The target is the small subunit of exodeoxyribonuclease 7 from a PVC group bacterium, possibly just one domain of the protein. The binder is a 116-residue nanobody, and its site spans a loop near the target's N-terminus and neighbouring helical surface rich in charged residues.

Target sequence: MGKKNQTAPASFEEALEELEAILREIESGKVSLEDSLVKYERGNFLIQHCRGILNSAEKRIEEITRNADGTTSTAPMQQPSGED

Starting nanobody: EVQLVESGGGLVQAGGSLGLSCSASGLTSSITSMGWYRQAPGKQREFVARIYPADVTKYADTVKGRFTISRDNAKNTVYLQMNSLKPEDTAVYYCSSSTSNGGRYWGQGTLVTVSS

Backbone model:
């Protein structure tokens, strides 16, 4: 079998919803040890996925802050194509 | 083109059982979850059940203990086993699929009628 590839949810909210369902099942006490390990592995993947989403959001915030912090946004010149 | 096709709907007496299935085809991205929703006449569509990777499941409170969602990993197919059916379970049942690139897909629905 090739490398394990887990399917990533499209959104942070979908990942959290799945994580909640995982926790509920594990906490129920109805899951065998082997199945619990598989579910914990999925949960860890979702956590790393969420960390990636948060890191991307942090970078966008840093870009916004950098542009606001020192960027002169003097409109350099009118485009003299004059008339459109 | 992505298609979800439901089957298994029909007429059943209260207390009876019915199994639904839904097959997905034409997918261009990985499925992140599949599930079932239902819409009774004059009501809004409501969540019934959803299944995630590692066979993690979630159910609406109104169906817990009576309905079981399952899937066949090899066939992109989801099933809903409905037991102890009640007249209030009468609805059009819709299959739903979510994918990793953000796609959400719906089937055309299958009618389940539970008579008293």
């Amino acid at each position: 079998m090739g490398k394990k590839n887990q399917t990533a949810p499209a959104s942070f909210e979908e990942a959290l919803e799945e994580l909640e369902a995982i926790l509920r099942e594990i906490e129920s006490g109805k899951v065998s040890l082997e199945d619990s390990l598989v579910k914990y592995e999925r949960g860890n993947f979702l956590i790393q996925h969420c960390r990636g989403i948060l890191n991307s959001a942090e970078k966008r915030i840093e870009e916004i802050t950098r542009n606001a912090d020192g960027t002169t946004s003097t409109a350099p010149m009118q485009q003299p194509s004059g008339e459109d | 083109e992505v298609q979800l096709v439901e089957s298994g709907g029909g007429l059943v007496q209260a207390g009876g059982s019915l199994g639904l299935s839904c097959s997905a085809s034409g997918l261009t991205s990985s499925i992140t979850s599949m599930g079932w929703y239902r819409q009774a006449p004059g009501k809004q569509r409501e969540f019934v059940a959803r299944i995630y990777p590692a066979d993690v499941t979630k159910y609406a409170d109104t169906v817990k203990g009576r309905f079981t969602i399952s899937r066949d990993n090899a066939k992109n197919t989801v099933y809903l086993q409905m037991n102890s059916l009640k007249p209030e379970d009468t609805a059009v049942y819709y299959c739903s699929s979510s994918t990793s690139n953000g796609g959400r897909y719906w089937g055309q629905g299958t009618l389940v009628t539970v008579s008293s």

Numbering runs sequentially along each chain, with no antibody scheme. At the start, the binder's CDR1 lies against target loop residues T7 and P9, while CDR2 meets the helices at E18, A21, I22, E25, K39 and R42. All structures and binding changes here come from computer prediction, and none is measured. Each step makes one mutation in the incumbent, the best design so far.

## Step 1: T32Q

With T32Q, predicted affinity decreases. In the incumbent, this CDR1 threonine rests against the target's T7 and P9, but the glutamine variant cannot be placed with confidence. The longer side chain may be hard to fit so close to the loop. T32 stays.

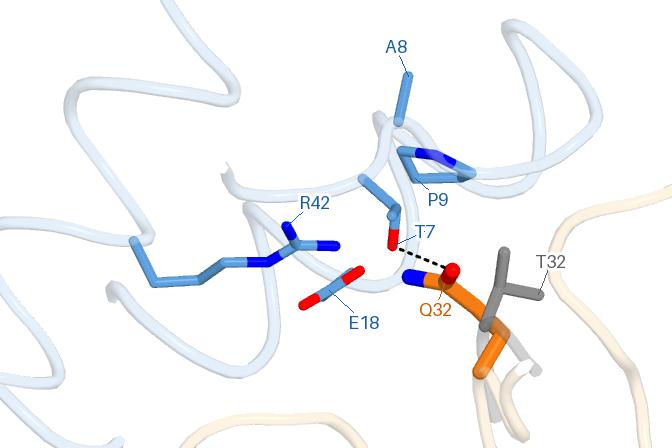
T32Q near target T7, A8, P9, E18 and R42, with the old side chain in gray, the new one in orange and target residues in blue. In every panel, a dashed line is a polar contact in that particular model; the text counts only contacts that most of the models share.

## Step 2: N101S

N101S leaves the modelled interaction about as strong as before. The CDR3 asparagine has no consistent target contact, and serine only grazes the target's A10. Binder T32 loses its contacts with T7 and P9, apparently at little net cost. The mutation is not kept.

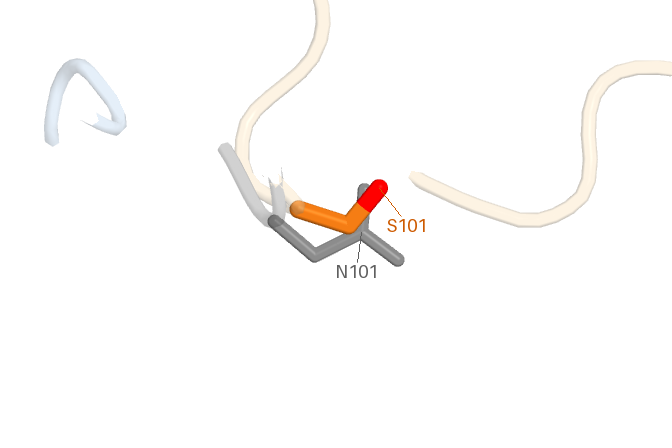
N101S, with no target residue close enough to draw.

## Step 3: Y52N

Y52N is expected to reduce affinity sharply. The CDR2 tyrosine lies against the target's E18, and with asparagine no reliable pose emerges. A small amide probably cannot replace the broad surface of the ring. Y52 remains.

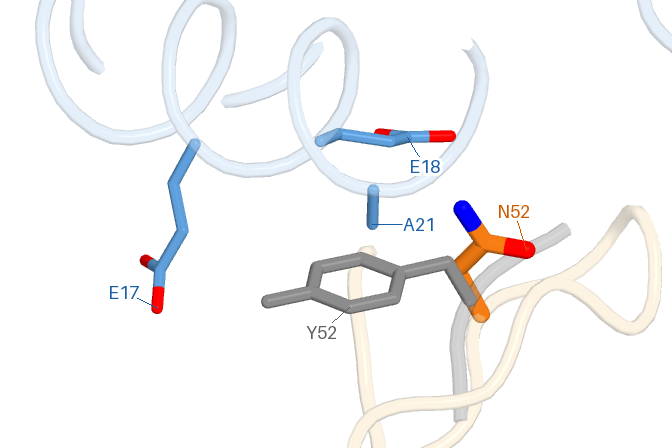
Y52N laid onto the earlier design's pose, beside target E17, E18 and A21.

## Step 4: S100W

The modelled interaction gets weaker with S100W. The CDR3 serine just brushes the target's T7, A8 and P9, and tryptophan leaves the binding pose uncertain. Such light contact might suggest a gap to fill, but an indole seems too large for it. The incumbent stands.

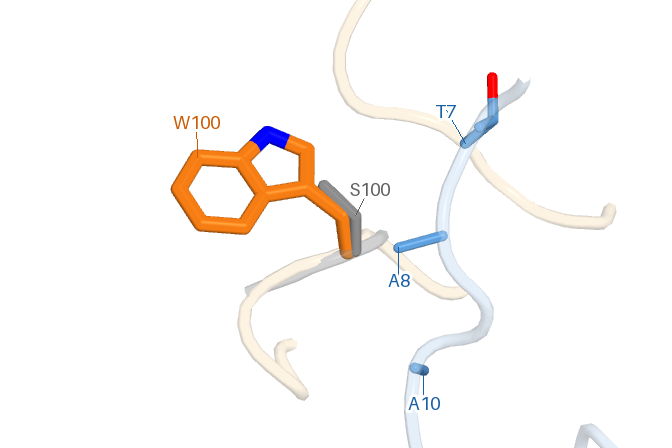
S100W beside target T7, A8 and A10.

## Step 5: M34I

Predicted affinity increases with M34I. Neither side chain at this CDR1 position makes a lasting target contact, so the changes appear elsewhere. Binder S29 gains a backbone hydrogen bond to target T7, while S30 and T32 lose their packing there. In CDR2, R50 forms a salt bridge with target E17, and A54 settles against target K39.

Position 34 usually points into a nanobody's core, so the stiffer, branched isoleucine may alter how the loops are held. This variant becomes the incumbent.

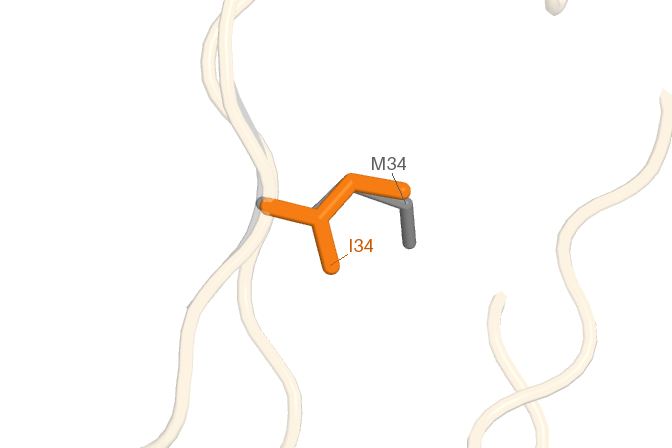
M34I, with no target residue near enough to be shown.

## Step 6: V56A

V56A is expected to enhance affinity. The CDR2 valine contacts the target's A21, I22, E25 and K39, whereas alanine keeps only the hydrophobic A21 and I22. Binder A54 now also meets target R42, and binder K58 meets target E17. A methyl group seems sufficient for this patch, and trimming the side chain may let CDR2 sit more comfortably. V56A is carried forward with M34I.

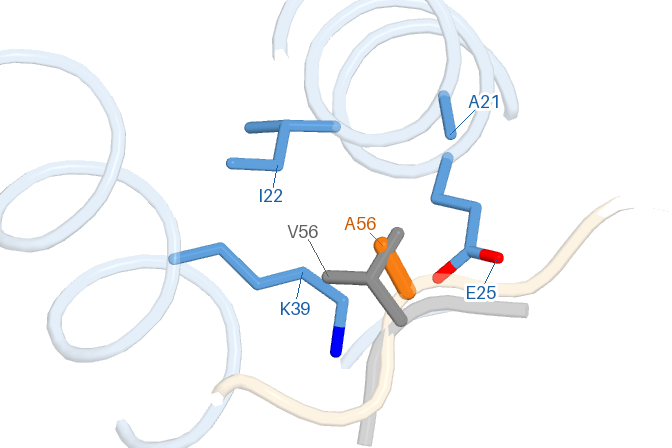
V56A among target A21, I22, E25 and K39.

## Step 7: Y52F

Y52F makes little difference to predicted affinity. By now the tyrosine hydrogen-bonds to target E17 and lies along E17, E18 and A21. Phenylalanine gives up that bond and the A21 contact, but keeps its ring against E17 and E18 and reaches E14. Binder T32 and S98 also gain hydrogen bonds to E14, so either the hydroxyl matters little or these bonds compensate. The incumbent keeps tyrosine.

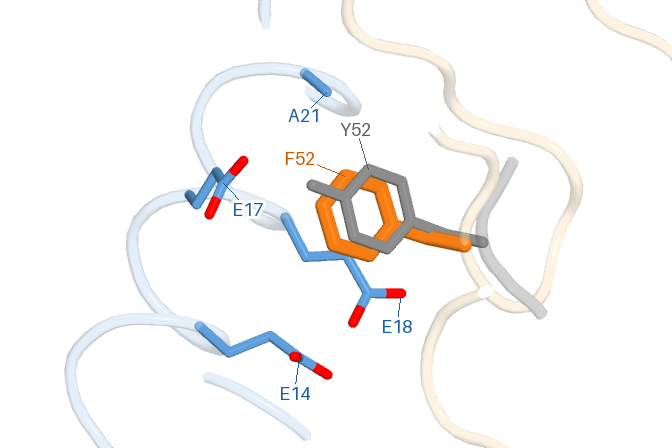
Y52F alongside target E14, E17, E18 and A21.

## Step 8: T32S

With T32S, the modelled interaction gets stronger. Threonine contacts only the target's P9. Serine retains that and adds hydrogen bonds to the backbone of A10 and to E14. Binder S33 and S98 also bond to E14, and S100 settles against target A8, although Y52 loses its packing with A21 and K58 its packing with E17.

Removing the methyl group probably lets the hydroxyl approach its partners, and a glutamate carboxylate is well suited to accept bonds from several serines. T32S joins M34I and V56A in the incumbent.

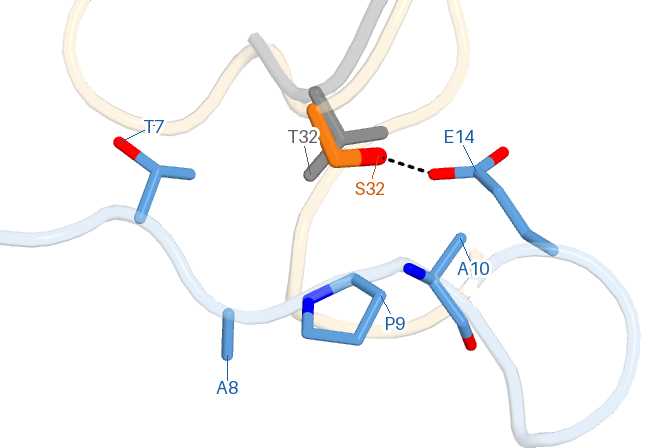
T32S next to target T7, A8, P9, A10 and E14.

## Step 9: S32K

Predicted affinity decreases steeply with S32K. Lysine might look like a natural partner for the target's E14, but it lies along T7, A8 and A10 instead, forfeiting serine's hydrogen bonds and its P9 contact. Binder Y52 picks up E14, yet the S29 bond to target T7 disappears, as does the packing of A54 against target K39 and of S100 against target A8. The long side chain likely disturbs the fit around the loop. S32 is retained.

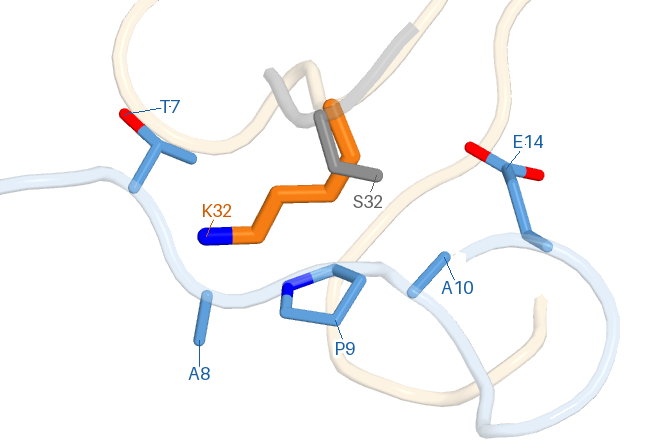
S32K with target T7, A8, P9, A10 and E14.

## Step 10: Y52F

Y52F, now in the T32S background, again leaves predicted affinity essentially unchanged. The ring still covers target E17 and E18, and the hydrogen bond to E17 goes with no new contact to offset it. This suggests that the ring matters more than the hydroxyl. The incumbent is unchanged.

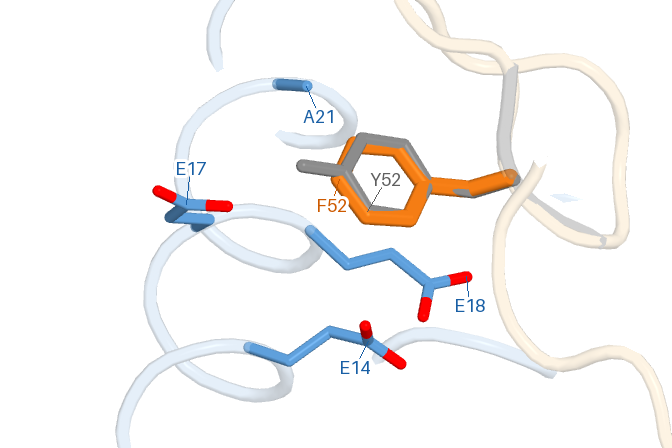
Y52F in the T32S background, near target E14, E17, E18 and A21.

## Step 11: T57G

T57G makes the modelled interaction much weaker. This CDR2 threonine forms backbone hydrogen bonds with the target's R24 and E25, and its side chain also bonds to E25. The glycine variant has no dependable pose. Glycine lacks the hydroxyl and makes the backbone more flexible, so it may undermine both kinds of bond. T57 stays.

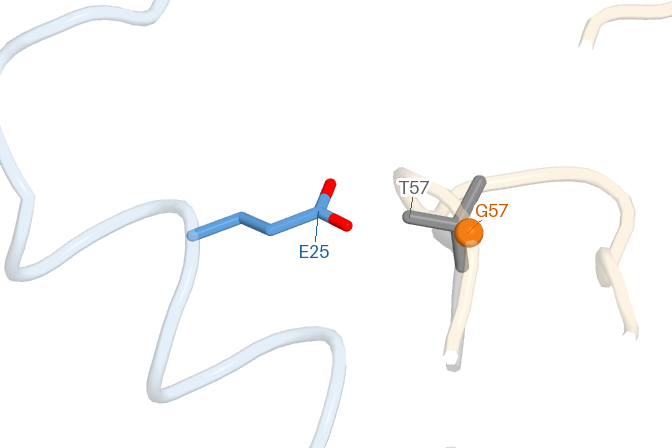
T57G laid onto the earlier design's pose, next to target E25.

## Step 12: Y52T

Y52T is expected to reduce affinity greatly. Tyrosine's packing against target E17 and E18 and its bond to E17 give way to an uncertain complex. Threonine has a hydroxyl too, but presumably lacks the reach and surface to substitute. It is discarded.

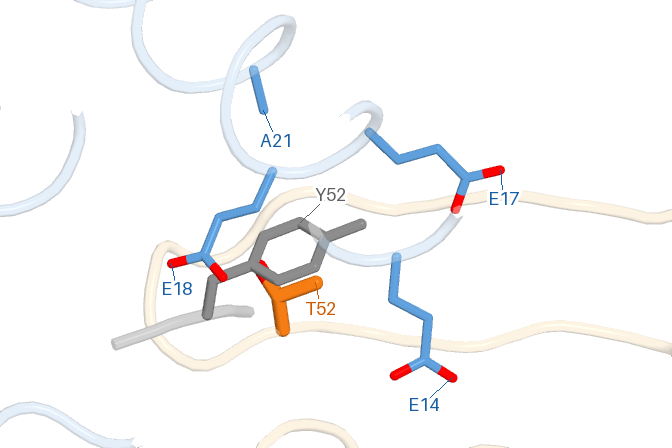
Y52T near target E14, E17, E18 and A21.

## Step 13: Y52K

Y52K brings a large decrease in predicted affinity. Although tyrosine's partners, target E17 and E18, are both acidic, the lysine variant finds no convincing pose. Opposite charge alone does not appear to replace a flat, rigid ring. Tyrosine is kept.

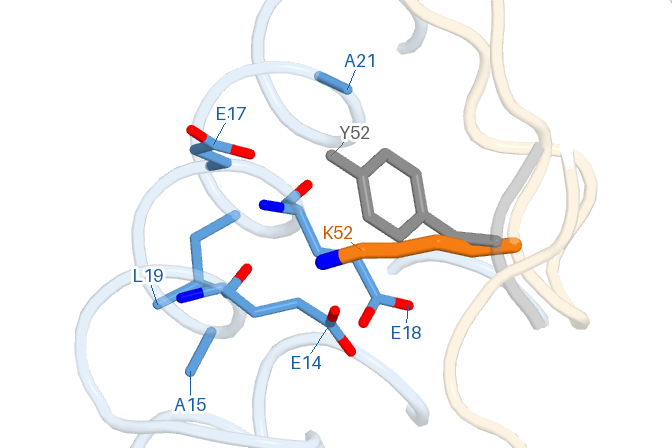
Y52K laid onto the earlier design's pose, with target E14, A15, E17, E18, L19 and A21.

## Step 14: Y52L

The modelled interaction gets far weaker with Y52L. Leucine offers hydrophobic bulk where tyrosine covers target E17 and E18, yet this variant cannot be placed reliably either. Since only phenylalanine has matched tyrosine, aromatic shape is the likely requirement. The incumbent holds.

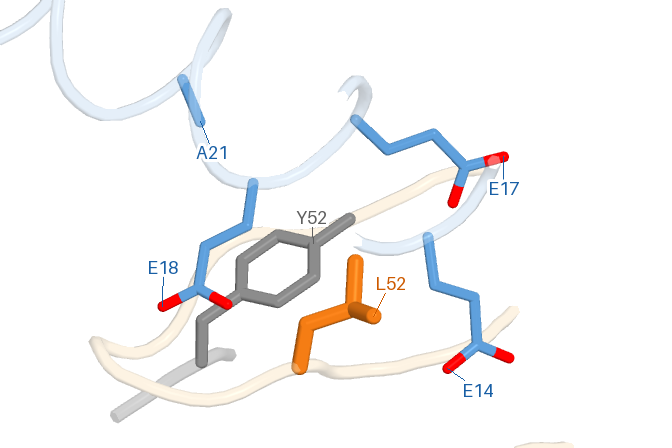
Y52L beside target E14, E17, E18 and A21.

## Step 15: A56Y

With A56Y, predicted affinity decreases markedly. Alanine fits against the target's A21 and I22, while tyrosine yields no trustworthy pose. Together with the earlier gain from shrinking valine, this points to very limited room. A56 remains.

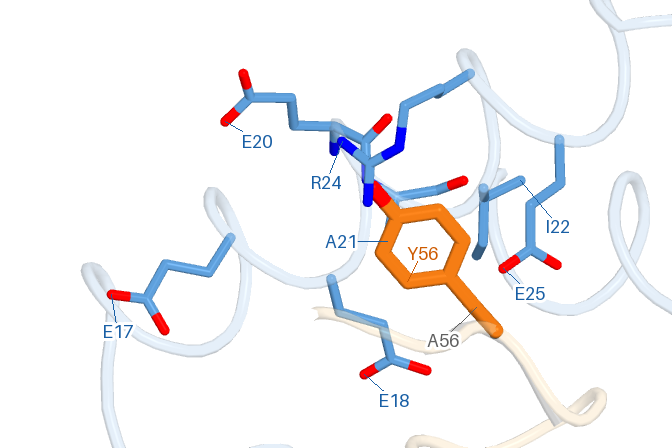
A56Y laid onto the earlier design's pose, near target E17, E18, E20, A21, I22, R24 and E25.

## Step 16: S32W

S32W is expected to reduce affinity severely. The binder shifts, and tryptophan only skims the target's E25, having left serine's partners P9, A10 and E14. Binder S33 and S98 lose their bonds to E14, and A54 its packing against target K39, though Y52 regains target A21. As with glutamine and lysine, the side chain is probably too large for this position. It is not adopted.

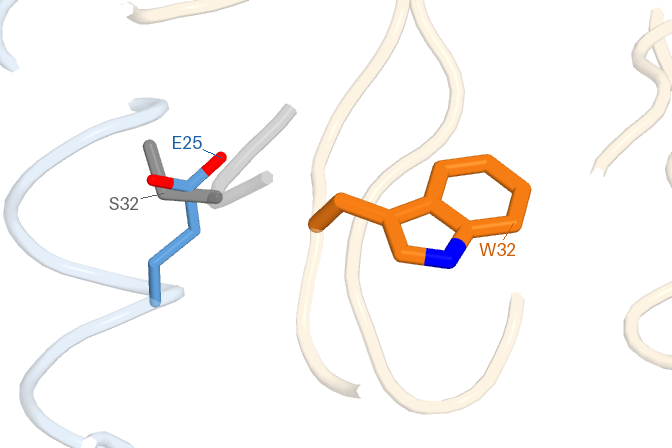
S32W near target E25, with the old binder laid onto the new pose.

## What this target wants

The best design is T32S + M34I + V56A, with a confidently modelled interface and much higher predicted affinity than the starting nanobody.

Final sequence: EVQLVESGGGLVQAGGSLGLSCSASGLTSSISSIGWYRQAPGKQREFVARIYPADATKYADTVKGRFTISRDNAKNTVYLQMNSLKPEDTAVYYCSSSTSNGGRYWGQGTLVTVSS

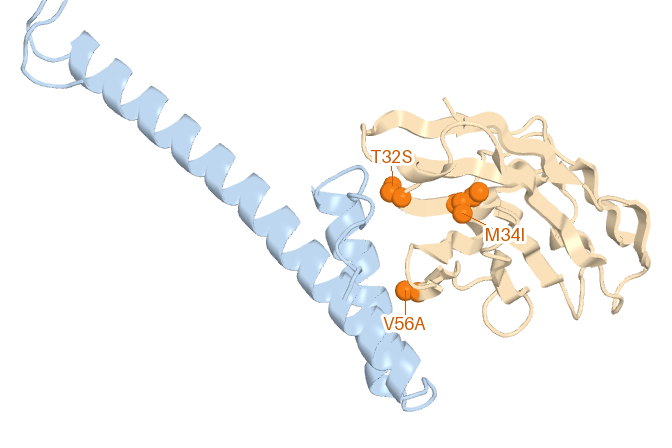
The final complex, with the target in pale blue, the binder in pale orange and side chains that differ from the start as orange spheres.

The predictions favor a CDR2 with an aromatic ring at 52, tyrosine or phenylalanine, over target E17 and E18. They also favor a small alanine at 56 against target A21 and I22, and threonine at 57 bonding to target R24 and E25. Binder R50 and K58 form salt bridges with E17, and P53 and A54 sit by target R42, with A54 also engaging K39, though no step mutates those binder positions.

Toward the target's loop, the predictions favor serine at 32, which contacts P9 and A10 and shares E14 with binder S33 and S98. Isoleucine at 34 appears to help indirectly. They disfavor larger side chains at 32, bulky aromatics at 56 or 100, glycine at 57 and every non-aromatic replacement tried at 52. Although the site is rich in glutamates, lysine at 32 or 52 is predicted to do much harm, so fit seems to count for more than added positive charge.